Side-chain changes in a minibinder for a ribosomal subunit interface protein

The target is a ribosomal subunit interface protein from Chlorobiales.

Target sequence: MPEPFFQGISIFSREAGMTNSVTSDAVTVKVTLRHSNNHGSIEDYARNAVSGLSKFYAGALNCHVILDHQKNDHDQNKLAEITVHVPQHDFVARESAPTYEQAIENCIDVLERQLKKLKEKQRNI

Starting binder sequence: SEVERMIKEFAKAMASKDFKELGKRNPKKHKRFKEYYKEFLKAIKKAKDRIEKLSAIEKLLRRIKRVASENQ

Computed backbone of the complex, before any changes:
């Protein structure tokens, strides 16, 4: 049973995550895990993180997350590659980190900047 | 604004009795949440607009959910 603190935060985060009602744009996410057993919780983490990219782009997003690891590396052996397809543009981020969560978050940071830059370019004719 | 309200709610959660009790029962999760909260505060300070602040909030929430689901 989770601690009361996390139960309170979990309910709050569900309500807070719904504060932006702009959900008419589709975000399609495919997650591929390589060289590992099925890890459903990291897949859910990746789907949630990538879905947040819709804040930086007003159209449909088609995303593919590839998670992998290197067998002989100590610290930076979790790999994430995230590809984002939008009309006329593809963005790819590849990151390594000590955990899949960190590798995913590092990819998201890169992709947010790329999508924001694209949005600014499209506003300047 | 919604973003400012959520930032205040996290600050309130950090000062809460439930968080203090978490520190007694599960010091490892308490420490990890404090580390993620510190990173969140840095991200909020650096954020240039409302959308970047909202992204920082969502990152913190993902990390909290992950910590909450761990057995250690």
């Amino acid at each position: 049973m989770p601690e009361p603190f996390f139960q309170g935060i979990s309910i709050f985060s569900r309500e807070a995550g719904m504060t932006n009602s702009v959900t008419s744009d589709a975000v399609t996410v495919k997650v591929t895990l390589r060289h590992s057993n099925n890890h459903g919780s990291i897949e859910d983490y990746a789907r949630n993180a990538v879905s947040g990219l819709s804040k930086f782009y007003a159209g449909a997003l088609n995303c593919h997350v590839i998670l992998d690891h290197q067998k002989n590396d100590h610290d930076q052996n979790k790999l994430a590659e995230i590809t984002v397809h939008v009309p006329q543009h593809d963005f790819v981020a590849r990151e390594s980190a000590p955990t899949y969560e960190q590798a995913i978050e590092n990819c998201i940071d890169v992709l947010e900047r790329q999508l924001k830059k694209l949005k600014e370019k499209q506003r300047n004719i | 604004s919604e973003v400012e309200r959520m930032i205040k709610e996290f600050a309130k959660a950090m000062a809460s009795k439930d968080f203090k009790e978490l520190g007694k029962r599960n010091p490892k999760k308490h420490k990890r949440f404090k580390e993620y909260y510190k990173e969140f505060l840095k991200a909020i300070k650096k954020a240039k607009d409302r959308i970047e602040k909202l992204s920082a909030i969502e990152k913190l929430l993902r990390r909290i959910k992950r910590v909450a689901s761990e057995n250690q």

All structures and effects described here are computed, not measured in experiments.

The first mutation is I51Y, in the binder's fourth helix, where isoleucine rests against target K55 and F56. With it, the target is predicted to be held more weakly, so the starting design remains the current lead. Tyrosine meets the same residues, while binder M6 loses contact with target F12. The larger ring may fit less comfortably and nudge the binder.

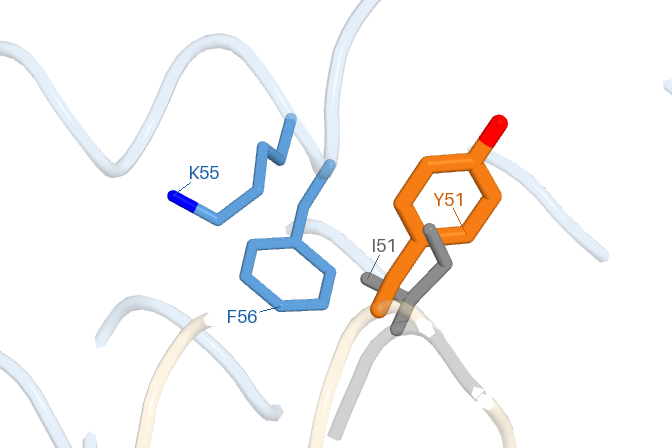
I51Y beside target K55 and F56, with the old side chain in gray, the new one in orange and target residues in blue. In every panel, a dashed line is a polar contact in that particular model; the description keeps to bonds found in a majority of the models.

Next door, E52M replaces a glutamate that forms a salt bridge with target K116. The mutation is predicted to be highly detrimental to binding and is dropped. No reliable bound arrangement emerges. Methionine cannot pair with lysine's positive charge, which suggests that the bridge helps position the binder.

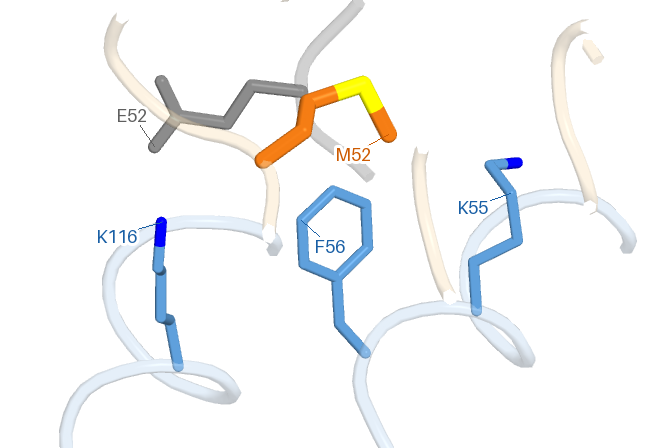
E52M overlaid on the earlier design's pose, with target K55, F56 and K116.

E2H and S55W come together. Binder E2, in the first helix, has no lasting partner, while S55, in the fourth, touches target F56 and hydrogen-bonds to target E112. Set against the current lead, the variant's predicted binding is far inferior, and it is discarded. Its placement on the target is uncertain. Tryptophan may be too large for serine's space, though its effect cannot be separated from that of E2H.

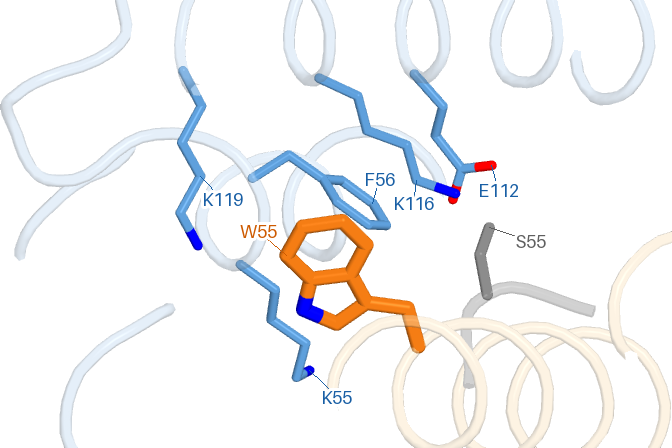
S55W with target K55, F56, E112, K116 and K119.

S55A changes the same serine, alongside R66Y farther down the helix. The arginine hydrogen-bonds to target S41, lies against Y45 and forms a salt bridge with E101. In predicted binding, this variant is improved, and it becomes the current lead. Alanine keeps target F56 but gives up the hydrogen bond, while tyrosine spreads across target S41, I42, Y45 and E101. Binder Y36 and R63 also gain contacts. Broader packing may outweigh the lost polar interactions, but neither mutation can take sole credit.

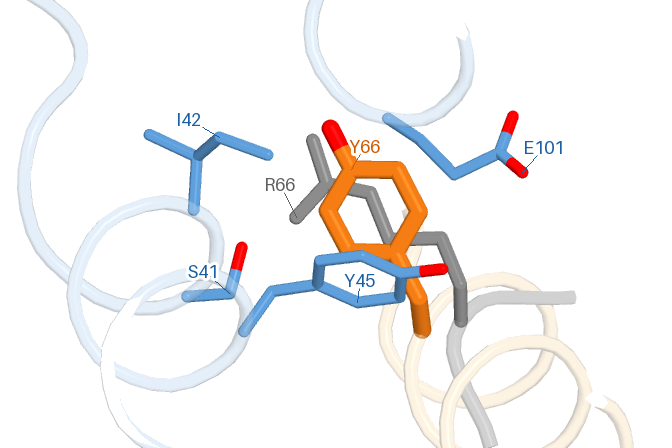
R66Y among target S41, I42, Y45 and E101.

E2R alters a glutamate that grazes target E15, and D18P a second-helix aspartate lying against target P4 and F5. With both, the target is expected to be held about equally tightly, and neither is kept. Arginine still only grazes E15, and proline retains F5 but loses P4, so that contact appears dispensable.

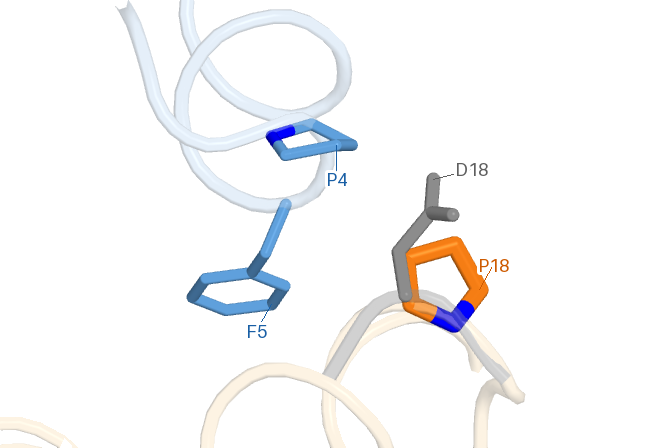
D18P next to target P4 and F5.

F10L changes a first-helix residue touching target I9 and F12, and L61M a fourth-helix residue touching target F12 and S13. The pair is predicted to be neutral for binding and is left behind. Both replacements keep their partners, and methionine also reaches I9. This patch seems to accept several hydrophobic shapes.

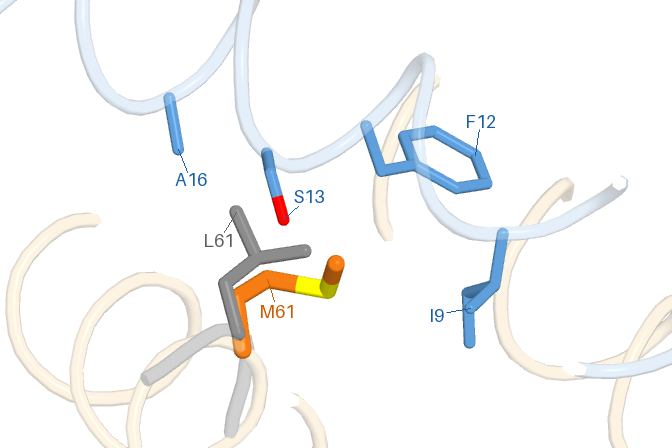
L61M with target I9, F12, S13 and A16.

F33V, in the third helix, shrinks a phenylalanine that leans on target F5. Compared with the current lead, its modelled binding is superior, and it takes over. Valine touches both F5 and F6 of the target, and binder M14 now reaches F5 too. The smaller hydrophobic side chain probably lets these rings settle more snugly into the binder.

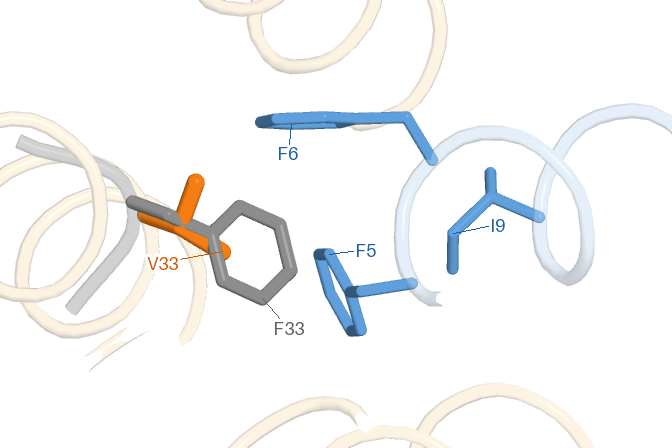
F33V beside target F5, F6 and I9.

A68S adds a hydroxyl to an alanine that contacts target F6 from late in the fourth helix. Predicted binding is essentially unchanged, and alanine stays. Serine maintains the contact, presumably because it is nearly as small.

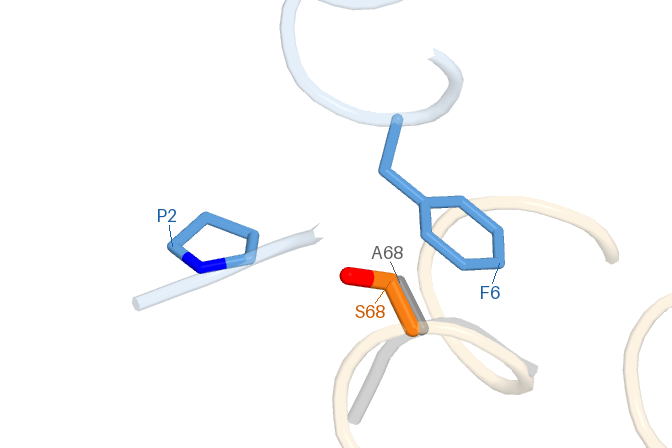
A68S near target P2 and F6.

Y36N replaces a third-helix tyrosine that touches and hydrogen-bonds to target E101, while I57N replaces a fourth-helix isoleucine against target M18. Should both be adopted, the target is predicted to be held far more weakly, so the current lead stands. The variant has no dependable bound position. Short, polar asparagine may offer neither tyrosine's reach nor isoleucine's hydrophobic surface, and either loss could be responsible.

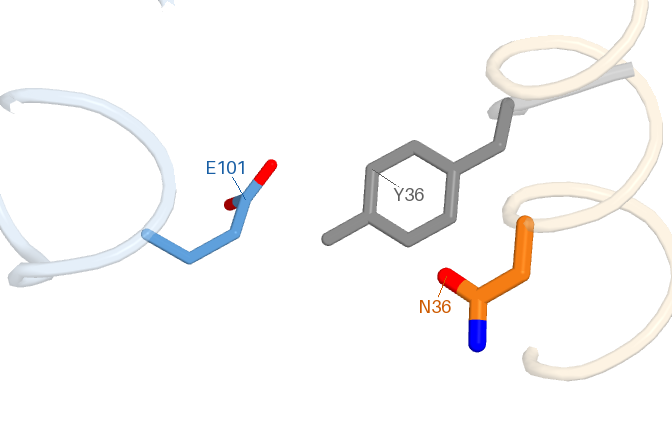
Y36N overlaid on the earlier design's pose, with target E101.

D18L changes the aspartate beside target P4 and F5. It comes with R62H, at a fourth-helix arginine that runs along target Y45, N48 and A49 and forms a salt bridge with E105. Together they are predicted to be severely detrimental and are rejected. No convincing complex is found. Because position 18 tolerates proline in an earlier variant, suspicion falls on the shorter, mostly uncharged histidine, although leucine is not cleared.

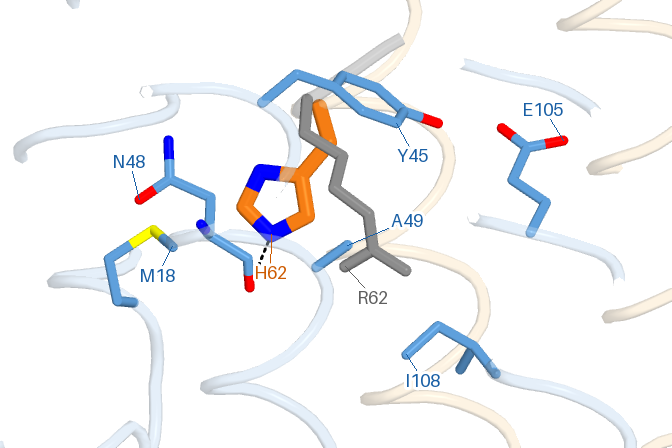
R62H with target M18, Y45, N48, A49, E105 and I108.

K29V and K65Q replace lysines in the third and fourth helices that touch target F6 and N20, respectively. Against the current lead, predicted binding is indistinguishable, and the pair is not retained. Valine keeps F6, while glutamine has no regular partner, suggesting that the N20 contact adds little.

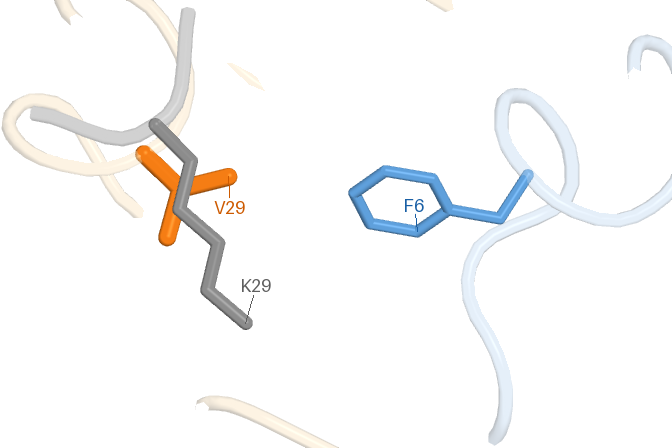
K29V beside target F6.

A13E lengthens a first-helix alanine that only skims target F5, I9 and F12. Computed binding is about the same, so alanine remains. Glutamate makes fuller contact with I9, but the cost of placing a charge near hydrophobic residues may cancel any gain.

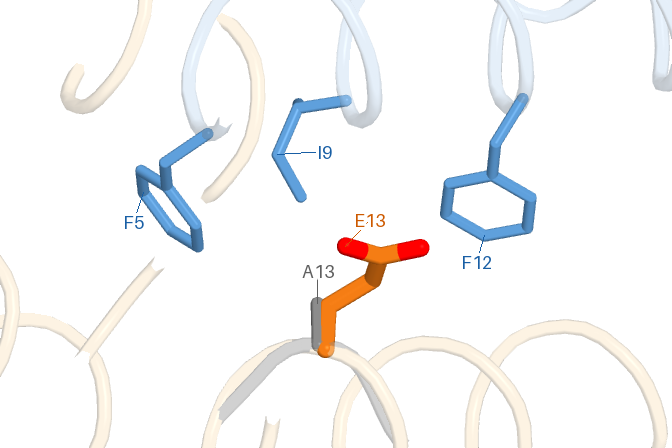
A13E with target F5, I9 and F12.

L22F enlarges a second-helix leucine touching target E3, F5 and F6, while A55S restores serine beside target F56. With these mutations, the predicted hold on the target is about as tight as before, and the current lead stays. Phenylalanine keeps leucine's partners and serine regains its hydrogen bond to target E112, but binder K29 and V33 lose F6. The effects may be small or may offset each other.

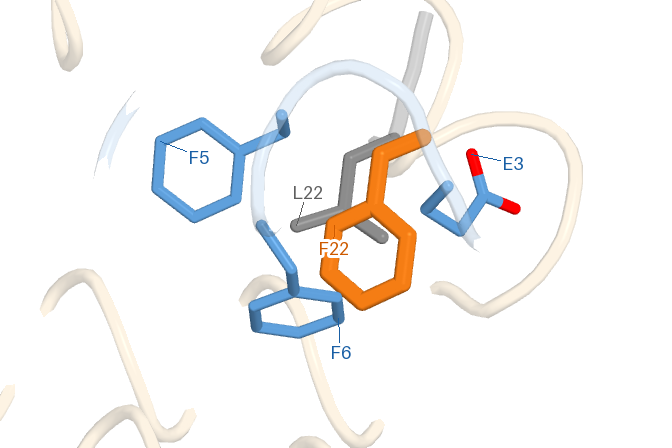
L22F against target E3, F5 and F6.

I51G removes the side chain resting on target K55 and F56, and A55E puts an acid where alanine meets F56. The combination is predicted to be detrimental to binding and is set aside. Glycine makes no lasting contact, and glutamate, though still on F56, sits close to the like charge of target E112. Salt bridges from binder E52 and K59 also disappear. Lost packing and repulsion are both plausible causes.

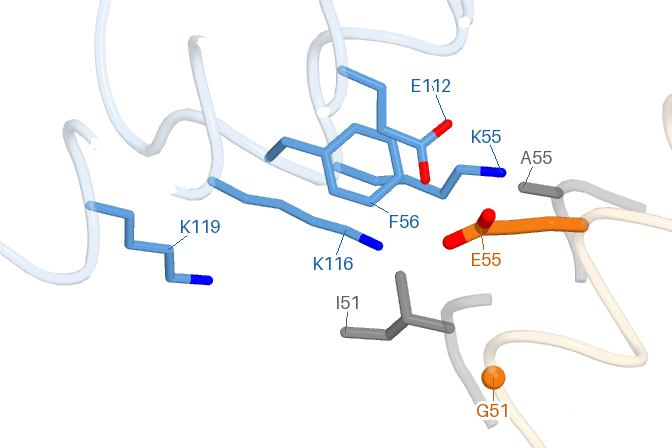
A55E and I51G with target K55, F56, E112, K116 and K119.

E2I changes a glutamate that touches target A16 in the current lead, and E70Q a loop residue with no consistent partner. In this comparison, the variant's predicted binding is superior, and both mutations are carried forward. Isoleucine settles against target M18, while glutamine just brushes target S41. The hydrophobic contact may help, as may shedding negative charge near a target with acidic patches, but the two mutations are not tested separately.

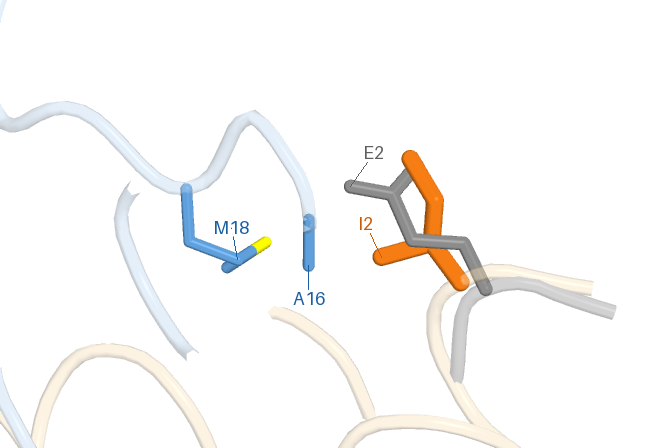
E2I near target A16 and M18.

K59H replaces a fourth-helix lysine that lies against target E105 and forms a salt bridge with D109, while A68F enlarges the alanine beside target F6. Predicted binding is greatly impaired, and neither is kept. Histidine hydrogen-bonds to E105 but loses the bridge. Phenylalanine reaches target E3, F5 and F6, yet binder L22, K29 and V33 all lose F6. The missing charge pair, crowding by the new ring, or both may be to blame.

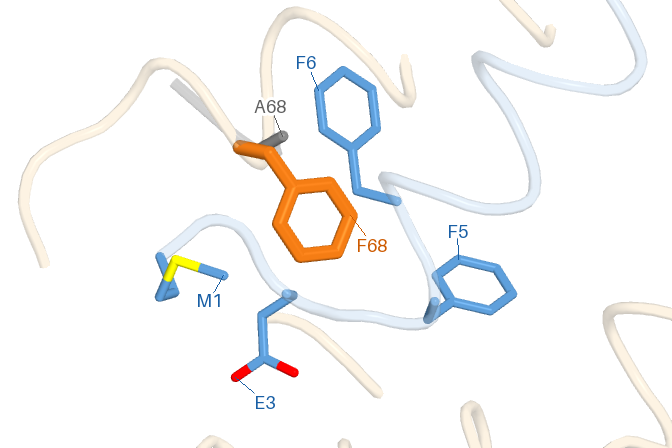
A68F with target M1, E3, F5 and F6.

The best design overall carries E2I, F33V, S55A, R66Y and E70Q. It is predicted to bind far better than the starting design, with a confidently modelled interface.

Final binder sequence: SIVERMIKEFAKAMASKDFKELGKRNPKKHKRVKEYYKEFLKAIKKAKDRIEKLAAIEKLLRRIKYVASQNQ

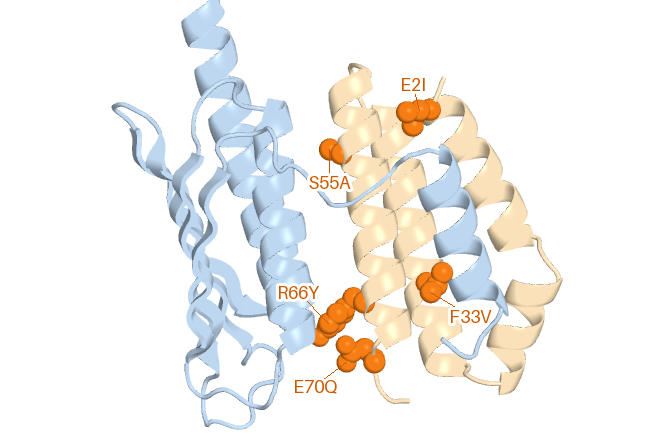
The final complex, with the target in pale blue, the binder in pale orange and side chains that differ from the start as orange spheres.

For this target, the predictions favor well-fitted hydrophobic packing supported by complementary charges. Around target F5 and F6, that means valine at binder position 33, leucine or phenylalanine at 22, and a small residue at 68. By target K55 and F56, it means isoleucine at 51 and alanine or serine at 55. Isoleucine at 2 against target M18 and tyrosine at 66 against target I42 and Y45 are also favored, each as part of a pair of mutations.

Among the charges, the clearest case is binder E52 opposite target K116. Paired mutations also support keeping binder K59 and R62 opposite target D109 and E105, along with binder Y36 and I57. The predictions argue against tyrosine at 51 and, less directly, against glycine there, bulk or negative charge at 55, and a large ring at 68.